# Reading an Antibody Interface with a Cupin Protein

Our target is a cupin type-2 domain-containing protein: MSYAKTNLRAVEDQAVKHGLSDHQEARFARTELGAAATGLAYLRVKPGMREAFAHRHGEAEEVVVVLSGGGRVKLDDELVDLTALDAVRVSPGVTRAFEAGDDGLEVLVFGPHVEGDAEIVQDFWDSY

Our starting binder is an antibody Fv: VH: QVQLQQWGAGLLKPSETLSLTCAVYGGSLGDHYWSWIRQPPGKGLEWIGEISQSGSTSYNPSLKSRVTMSVDTSKNQFSLKVSSVTAADTAVYFCARTEDFVLAMGVWGKGTTVTVSS VL: QSVLTQPPSASGTPGQRVSISCSGSSSNIGAEPVWWYQQLPGTAPKLLIFVNKFRPSGVPDRFSGSKSGTSASLAISGLRSEDEADYYCAAKDRILRAIVFGTGTKVTVL

Backbone model:
């Protein structure tokens, strides 16, 4: 097929599957779209909550686009405020996690698909 | 949802090559790592290694010289070979999917008993 | 090649709390998240806890995990007969570049 289409709300919410719904939604669309080279994630962080855990990529550059709401992203030791239609480029090796404001935070995250590229980072918010 | 079905020869002689296959139903090989784990009779779990859809592998150092994994994307399958088996390789062998989001072995096959005779 | 050490057994009566330790090193538990697996008799292991403390859907909240330094712990509160199983911790080891399992703990409900 020359194209594929899905609605991101129809993609399985990994947060439900993994008992993380108090924090967030997480929907990963690459396989649903049959995309070979591009990763796409829809993330929703619930009002006042933080993502359950942080992560980083060894090789992939990622771009974050805020769809709605607001909050901030912690990038290594820096906090960056977010509002709708902000775009943030996150270099490889930068640890990141989102925190939603009172209205929640919805973002798209996309970049090159690199197998085995993700690392989970524990205790990322300990000084905050 | 995702299910793993595994098979292979269960009775081997010393020096033969163990060969097992695991088929993935209800999902694809992409975005995950595919693992083999074994459990000798009455003993604990030992991770053998993992393979990605692209064929990138990581093996337990204690077995690395004898282990080869492969993937067949057209059949939605991945496989394990262990060469030069001995009685110490007698175990139940499990295939598993390492979940991309949480990096944990969240889906397991039912196991295949492999016995290496004397 | 066991790099994570667990007690070989633990026991309790129904309703009691049982804790299982998992002892590692700076190259595994000290640097990496910990997983826990439950293996009922005659079955494949099942993921019980991921990333130190989170439970997949369907795992009762009487199972809890924690981690401090190079050690992790699984606790089972309100012990039930169906909890009689083998329990394994696991972590990635950065030096071995491999996933390592604990030695396993058999929980018996008296």
């Amino acid at each position: 097929m020359s194209y594929a289409k899905t609605n991101l709300r129809a993609v399985e919410d990994q947060a439900v599957k993994h008992g993380l719904s108090d924090h967030q939604e997480a929907r990963f669309a690459r396989t649903e779209l049959g995309a070979a080279a591009t990763g796409l994630a829809y993330l929703r962080v619930k009002p006042g909550m933080r993502e359950a855990f942080a992560h980083r990529h060894g090789e992939a550059e990622e771009v974050v686009v805020v769809l709605s709401g607001g909050g901030r992203v912690k990038l290594d030791d820096e906090l960056v405020d977010l509002t709708a239609l902000d775009a943030v480029r996150v270099s490889p090796g930068v640890t990141r996690a989102f925190e939603a404001g009172d209205d929640g935070l919805e973002v798209l995250v996309f970049g090159p698909h690199v197998e085995g590229d993700a690392e989970i980072v524990q205790d990322f918010w300990d000084s905050y | 949802q995702v299910q793993l079905q595994q098979w292979g020869a269960g009775l081997l002689k010393p020096s033969e090559t163990l060969s097992l296959t695991c088929a993935v139903y209800g999902g694809s090989l992409g975005d995950h790592y595919w693992s083999w784990i074994r459990q000798p009779p009455g003993k604990g779990l030992e991770w053998i290694g993992e393979i990605s859809q692209s064929g990138s592998t990581s093996y337990n150092p204690s077995l690395k010289s004898r282990v080869t994994m492969s993937v067949d994307t057209s059949k939605n399958q991945f496989s394990l070979k262990v060469s030069s088996v001995t009685a110490a390789d007698t175990a139940v062998y499990f295939c598993a999917r390492t979940e991309d989001f949480v990096l944990a072995m969240g889906v397991w096959g039912k196991g295949t008993t492999v016995t290496v005779s004397s | 090649q066991s790099v994570l050490t667990q007690p070989p057994s633990a026991s309790g009566t129904p309703g009691q709390r049982v804790s299982i330790s998992c002892s590692g090193s700076s190259s595994n538990i000290g640097a990496e998240p910990v997983w826990w697996y439950q293996q009922l008799p005659g079955t494949a292991p099942k993921l019980l806890i991921f990333v130190n403390k989170f439970r997949p859907s369907g795992v009762p909240d009487r199972f809890s995990g924690s981690k401090s330094g190079t050690s992790a712990s699984l606790a089972i509160s309100g012990l039930r007969s169906e909890d009689e199983a083998d329990y394994y911790c696991a972590a990635k080891d950065r030096i071995l570049r491999a996933i390592v399992f604990g030695t396993g703990t058999k929980v018996t409900v008296l």

The target's site offers a short helix carrying Gln14, Lys17 and His18, hydrophobic side chains such as Leu20, Phe28, Phe53 and Ile120, and further charges at Arg30, Glu115 and Glu119. Binder residues are labelled heavy or light, unlabelled residues are the target's, and numbering runs sequentially along each chain.

Every structure and binding verdict here comes from computation, not measurement. Each step mutates the template, meaning the best design so far.

## 1. Heavy Asp100Gln and Val102Ile

Can you tell me whether this CDR-H3 pair loses or gains predicted affinity?

Prediction: It gains affinity and becomes the template.

Heavy position 100 makes no steady contact before or after, and heavy Ile102 rests against His18 as valine does. Elsewhere, light Val51 reaches Phe53, while hydrogen bonds to Thr31 and Gln122 disappear. These contacts do not clearly explain the gain, and neither mutation can claim it alone.

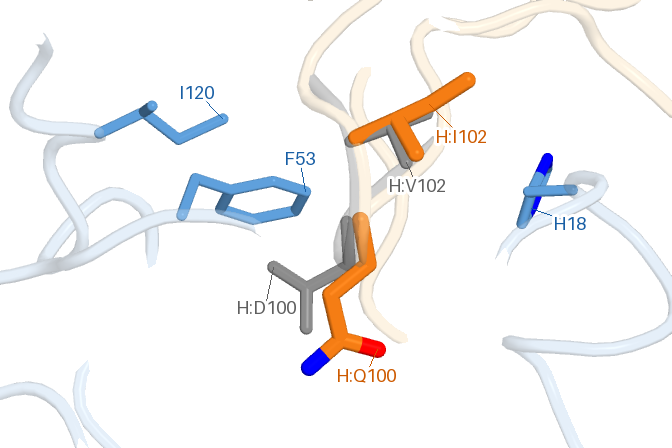
Heavy Val102Ile and Asp100Gln, with old side chains gray, new ones orange, and target His18, Phe53 and Ile120 blue. The close-ups each come from a single predicted structure, whose polar contacts are dashed; only those that persist from model to model count as bonds in the text.

## 2. Light Ala31Ser

Is it true that light Ala31Ser leaves modelled binding unaffected?

Prediction: Yes, essentially unaffected, so the template stays.

This CDR-L1 alanine only grazes Gln122, and serine finds no lasting partner, so little seems to be at stake.

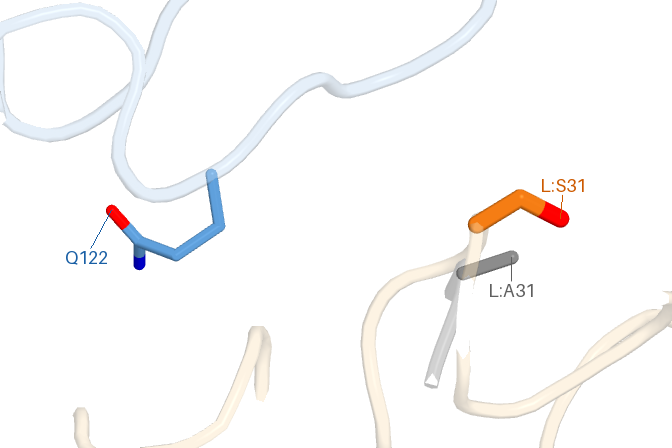
Light Ala31Ser with target Gln122.

## 3. Light Val51Leu and Arg94Lys

Would these two conservative mutations be a move backward?

Prediction: Yes, binding worsens.

In CDR-L2, leucine keeps valine's contacts with Phe53 and Ile120 and adds a backbone hydrogen bond to Gln122. In CDR-L3, lysine forms a salt bridge with Glu119, which arginine only brushes here, but lies near the positive Arg56. Light Pro33 loses Ile120, perhaps through crowding by leucine, though either mutation could be responsible.

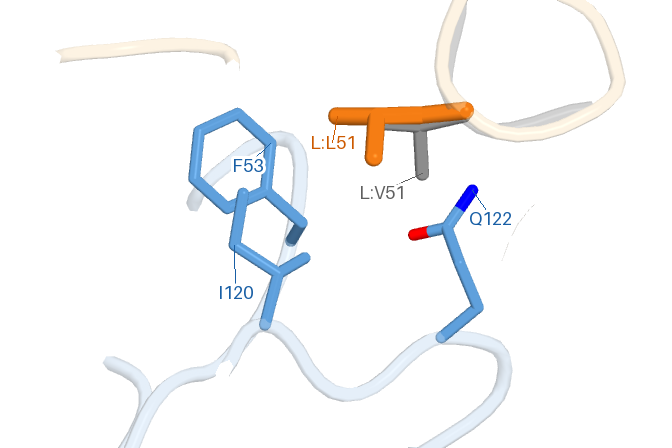
Light Val51Leu with target Phe53, Ile120 and Gln122.

## 4. Heavy Ser58Asn

Is heavy Ser58Asn harmful or helpful?

Prediction: Neither, apparently, and we keep the template.

Neither side chain at this CDR-H2 position holds on to the target. Contacts with Thr31 and Gln122 shift elsewhere, with no evident net effect.

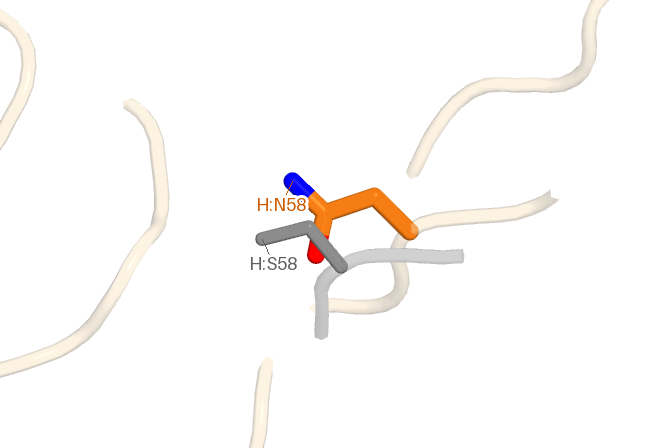
Heavy Ser58Asn, with no target residue near enough to draw.

## 5. Heavy Asp31Arg

Who can say whether heavy Asp31Arg loses or gains computed affinity?

Prediction: It loses affinity.

The CDR-H1 aspartate packs against Arg30 and forms a salt bridge with it. Arginine instead pairs with the target's Glu32 and hydrogen-bonds to the Phe28 backbone. The new partners apparently do not repay the cost of replacing an acid with a positive charge near Arg30.

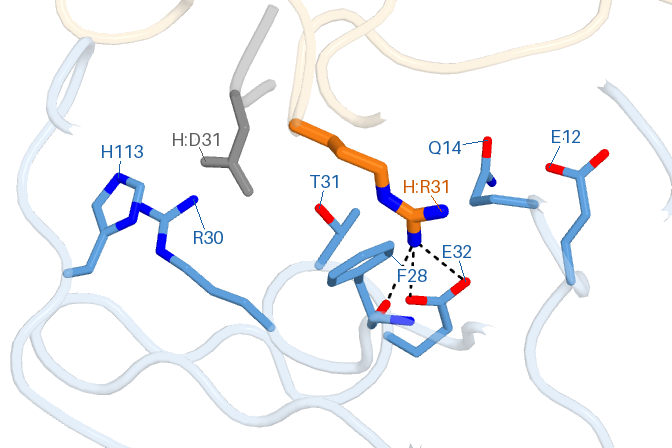
Heavy Asp31Arg with target residues including Phe28, Arg30 and Glu32.

## 6. Light Ala31Thr and Pro33Phe

Would this CDR-L1 pair leave predicted binding as it is?

Prediction: No, binding drops sharply.

In the template, light Pro33 sits against Ile120 and light Ala31 skims Gln122. The variant cannot be placed reliably on the target, so we have no new contacts to read. Phenylalanine may be too bulky, or the loop may need proline's rigidity.

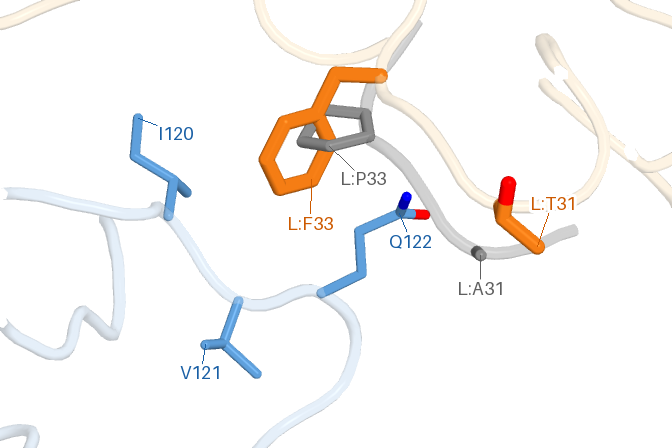
Light Pro33Phe and Ala31Thr with target Ile120, Val121 and Gln122.

## 7. Heavy Phe101Leu

Would heavy Phe101Leu set this binder back?

Prediction: No, it moves forward, giving us a new template.

The CDR-H3 phenylalanine touches Gln14, His18, Leu20, Ala26, Phe28 and Phe53. Leucine gives up Leu20 and Phe53 but hydrogen-bonds to Gln14 through its backbone. Next door, heavy Gln100 now bonds to Gln14 and leans on Phe28. The smaller hydrophobe plausibly lets the loop settle better, so fit can matter more than reach.

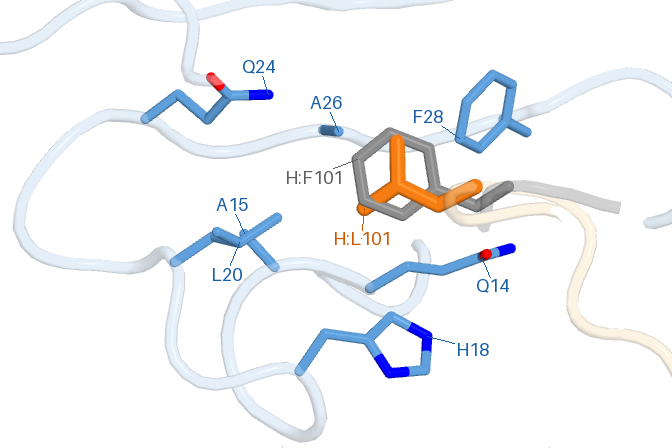
Heavy Phe101Leu with target residues including Gln14, His18, Ala26 and Phe28.

## 8. Light Phe50Trp and Arg94Tyr

Are these aromatic replacements harmful or helpful?

Prediction: Very harmful, apparently.

At light framework position 50, tryptophan keeps His18 and Leu20, adding Phe53 and a hydrogen bond to the His18 backbone. Light Tyr94 has no steady partner, whereas arginine pairs with Glu119 in this template. CDR-H3 also loses contacts with Gln14, Ala26 and Ile120. The missing salt bridge, displacement by the larger ring, or both may explain the loss.

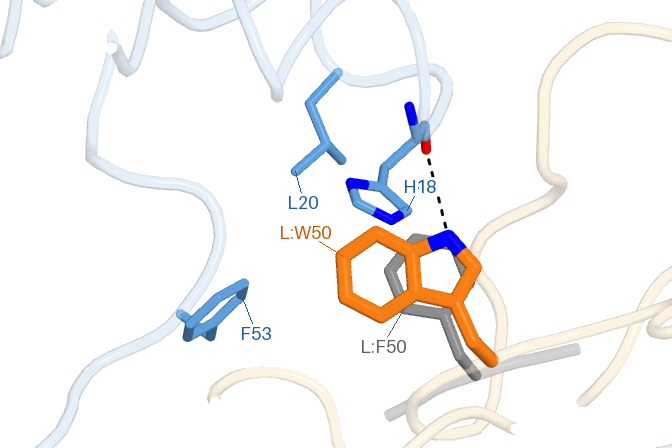
Light Phe50Trp with target His18, Leu20 and Phe53.

## 9. Heavy Ser54Lys and light Pro33Phe

Does this variant lose or gain predicted affinity against the template?

Prediction: It loses a great deal.

In the template, heavy Ser54 in CDR-H2 hydrogen-bonds to Glu115, and light Pro33 meets Ile120. The variant yields no trustworthy pose. Light Pro33Phe, shared with step 6, is the natural suspect, but neither step tests it alone.

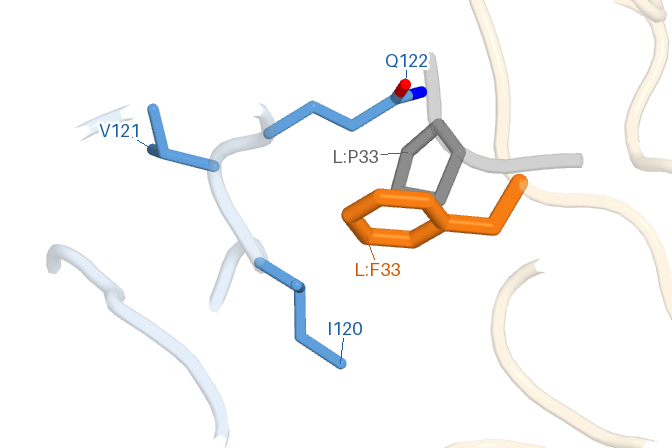
Light Pro33Phe with target Ile120, Val121 and Gln122.

## 10. Heavy Glu99His and Val107Asp

Is it true that modelled binding is indifferent to this CDR-H3 pair?

Prediction: No, it falls steeply.

Histidine touches Lys17 and hydrogen-bonds to His18, but glutamate's salt bridge with Lys17 is gone, as is the bond from heavy Gln100 to Gln14. Losing the charge pair is a likely cost. Heavy position 107 makes no steady contact either way, though aspartate could disturb the loop's base.

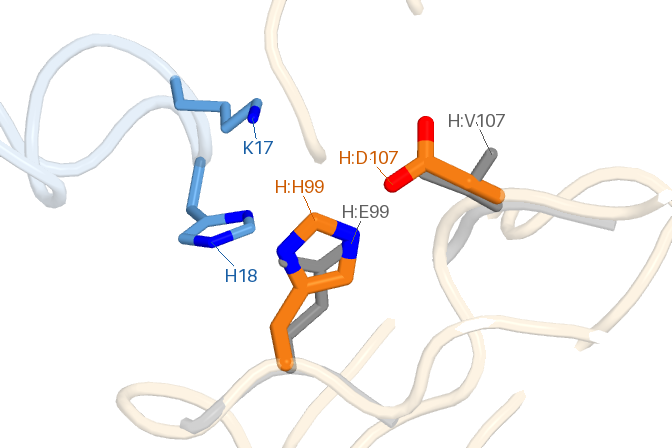
Heavy Glu99His and Val107Asp with target Lys17 and His18.

## 11. Heavy Gln100Pro and light Phe54Tyr

Would these mutations take us backward?

Prediction: Yes, binding weakens.

Proline keeps Phe28 but lacks glutamine's hydrogen bond to Gln14. In CDR-L2, tyrosine retains Leu20 and Ala52, adding Phe53 and a bond to the Ala52 backbone, while light Ser57 loses its backbone-to-backbone bond with Lys17. The lost links to the helix may outweigh the additions.

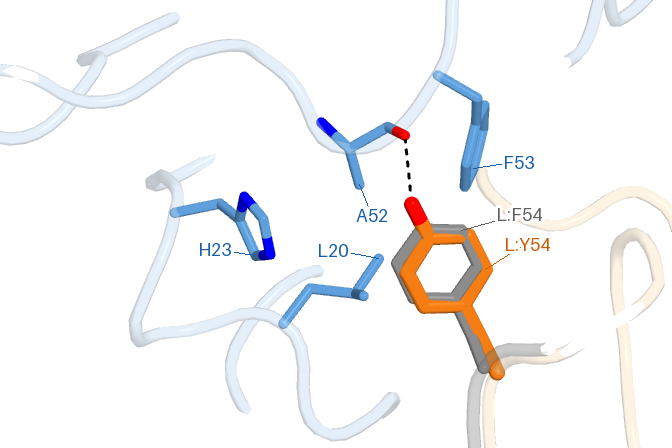
Light Phe54Tyr with target Leu20, His23, Ala52 and Phe53.

## 12. Light Phe50Val and Val51Ser

Is shrinking these two neighbours harmful or helpful?

Prediction: Harmful, apparently, and by a wide margin.

Light Phe50 lies against His18 and Leu20, whereas valine there scarcely reaches His18 and Phe53. Light Ser51 keeps Phe53 but lets go of Ile120, and heavy Leu101 loses His18. Together, the mutations probably leave this hydrophobic patch poorly covered.

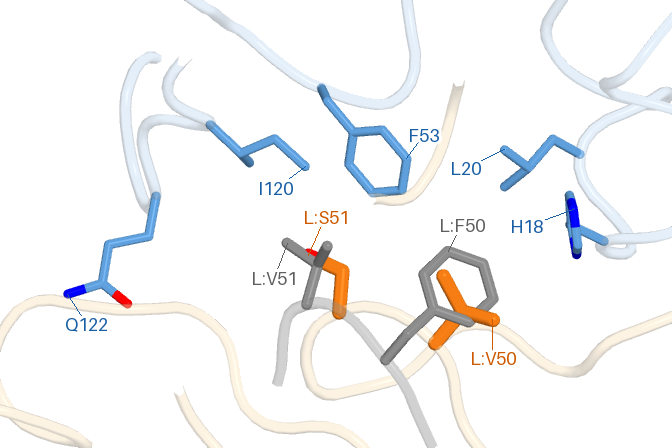
Light Val51Ser and Phe50Val with target residues including His18, Leu20, Phe53 and Ile120.

## 13. Heavy Asp31Pro and light Asn52Leu

Could someone tell me whether computed affinity rises or falls with this pair?

Prediction: It falls a long way.

Proline touches Thr31 but forfeits the Arg30 salt bridge, echoing step 5. In CDR-L2, leucine meets Gln122 as asparagine does. Hydrogen bonds to Gln14, Lys17 and Gly19 also vanish elsewhere, so the missing acid may be only part of the cause.

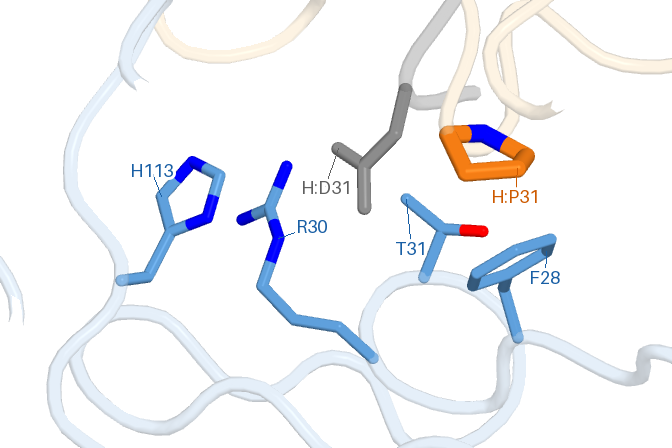
Heavy Asp31Pro with target Phe28, Arg30, Thr31 and His113.

## 14. Heavy Arg97Gln and light Phe54Leu

Should we expect binding to be unaffected by these mutations?

Prediction: No, binding drops.

Glutamine in CDR-H3 removes a positive charge near Lys17, which ought to ease repulsion. At light position 54, however, leucine trades Leu20 and Ala52 for Phe53. Perhaps the ring's packing matters more, or the arginine helps support its loop.

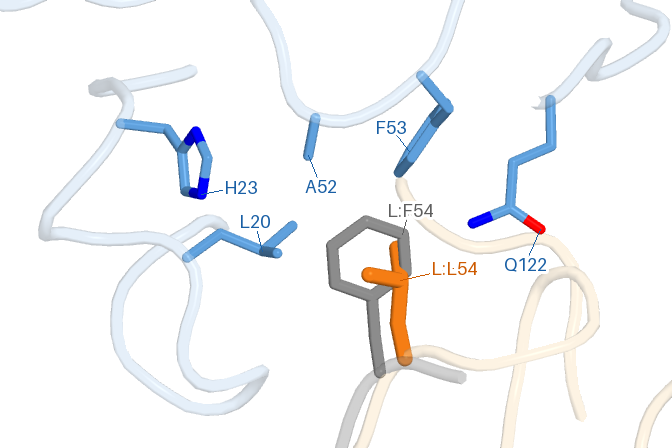
Light Phe54Leu with target residues including Leu20, Ala52 and Phe53.

## 15. Light Val51Met

Would light Val51Met be a setback?

Prediction: Yes, binding worsens greatly.

Valine touches both Phe53 and Ile120, while the methionine variant has no dependable pose to inspect. Recalling leucine and serine, each tried with a second mutation, we can infer a preference for a compact hydrophobe.

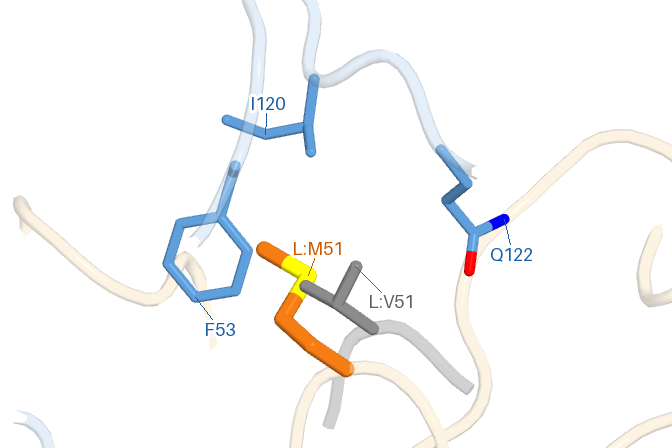
Light Val51Met with target Phe53, Ile120 and Gln122.

## 16. Heavy Tyr33Phe and Gln53Glu

Do these mutations harm or help?

Prediction: They help, apparently, and both enter the template.

In CDR-H1, phenylalanine gives up tyrosine's hydrogen bond to the Gly116 backbone and lies against Glu115 and Gly116. In CDR-H2, a glutamine that hardly reaches Thr31 becomes a glutamate paired with Arg30, and heavy Leu103 elsewhere picks up Ala118. The added salt bridge is an appealing explanation, but we cannot separate the two mutations.

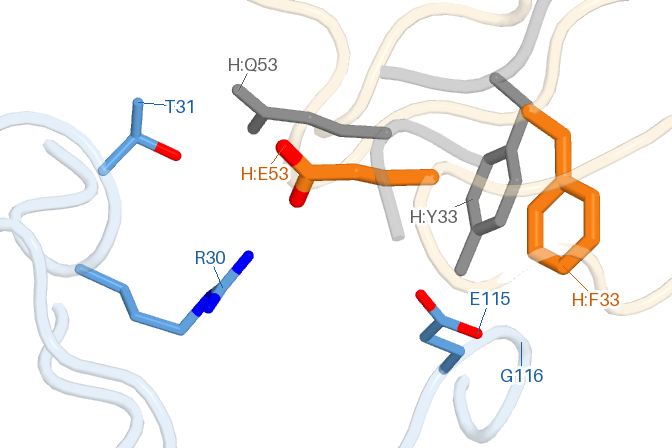
Heavy Tyr33Phe and Gln53Glu with target Arg30, Thr31, Glu115 and Gly116.

## 17. Heavy Glu99Tyr and Leu101Ile

Can you tell me whether this variant loses or gains predicted affinity?

Prediction: It loses heavily.

Tyrosine rests on Gln14 and His18 but cannot replace the Lys17 salt bridge. Isoleucine keeps only Phe28 among leucine's partners, and heavy Gln100 loses Gln14 and Phe28. Both the lost charge and branching closer to the backbone may unsettle CDR-H3.

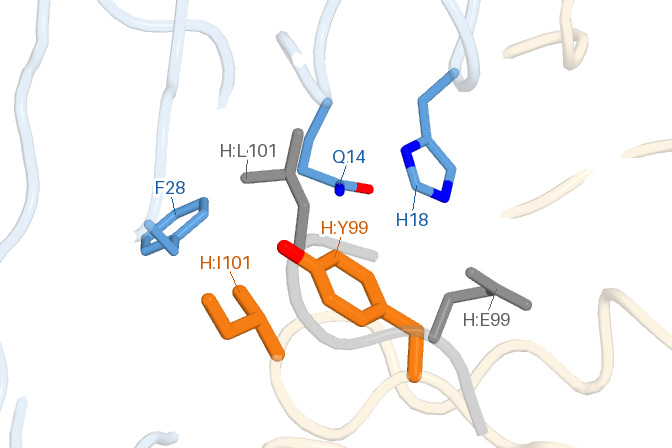
Heavy Leu101Ile and Glu99Tyr with target Gln14, His18 and Phe28, the old binder overlaid on the new pose.

## What does this target want?

The best design is the template from step 16: VH: QVQLQQWGAGLLKPSETLSLTCAVYGGSLGDHFWSWIRQPPGKGLEWIGEISESGSTSYNPSLKSRVTMSVDTSKNQFSLKVSSVTAADTAVYFCARTEQLILAMGVWGKGTTVTVSS VL: QSVLTQPPSASGTPGQRVSISCSGSSSNIGAEPVWWYQQLPGTAPKLLIFVNKFRPSGVPDRFSGSKSGTSASLAISGLRSEDEADYYCAAKDRILRAIVFGTGTKVTVL

It carries heavy Tyr33Phe, Gln53Glu, Asp100Gln, Phe101Leu and Val102Ile. It is predicted to bind far better than the start, with a confidently modelled interface.

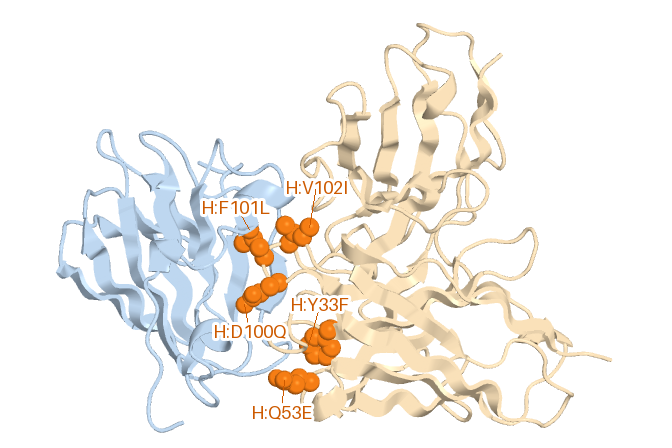
The whole final complex, target pale blue and binder pale orange, with side chains that differ from the start as orange spheres.

The predictions favor acids facing the target's positive charges: heavy Asp31 and Glu53 at Arg30, and heavy Glu99 at Lys17. They prefer leucine to phenylalanine at heavy 101, against Gln14, His18 and Phe28, flanked by a hydrogen-bonding heavy Gln100 and a hydrophobic heavy Ile102. Around Glu115, the best design uses the small hydroxyls of heavy Ser52 and Ser54 and the ring of heavy Phe33.

For the hydrophobic surface of Leu20, Phe53 and Ile120, they favor keeping aromatic light Phe50 and Phe54 and compact light Val51 and Pro33, with light Arg94 meeting Glu119. Mild changes at light 31 and heavy 58 make little difference.

They disfavor removing the acids, enlarging the compact light-chain residues, or stripping back the hydrophobic cover. The evidence is cleanest at heavy 31, heavy 101 and light 51, where mutations stand alone. Throughout, a new contact is no promise of better predicted binding, so always ask what the rest of the interface gives up for it.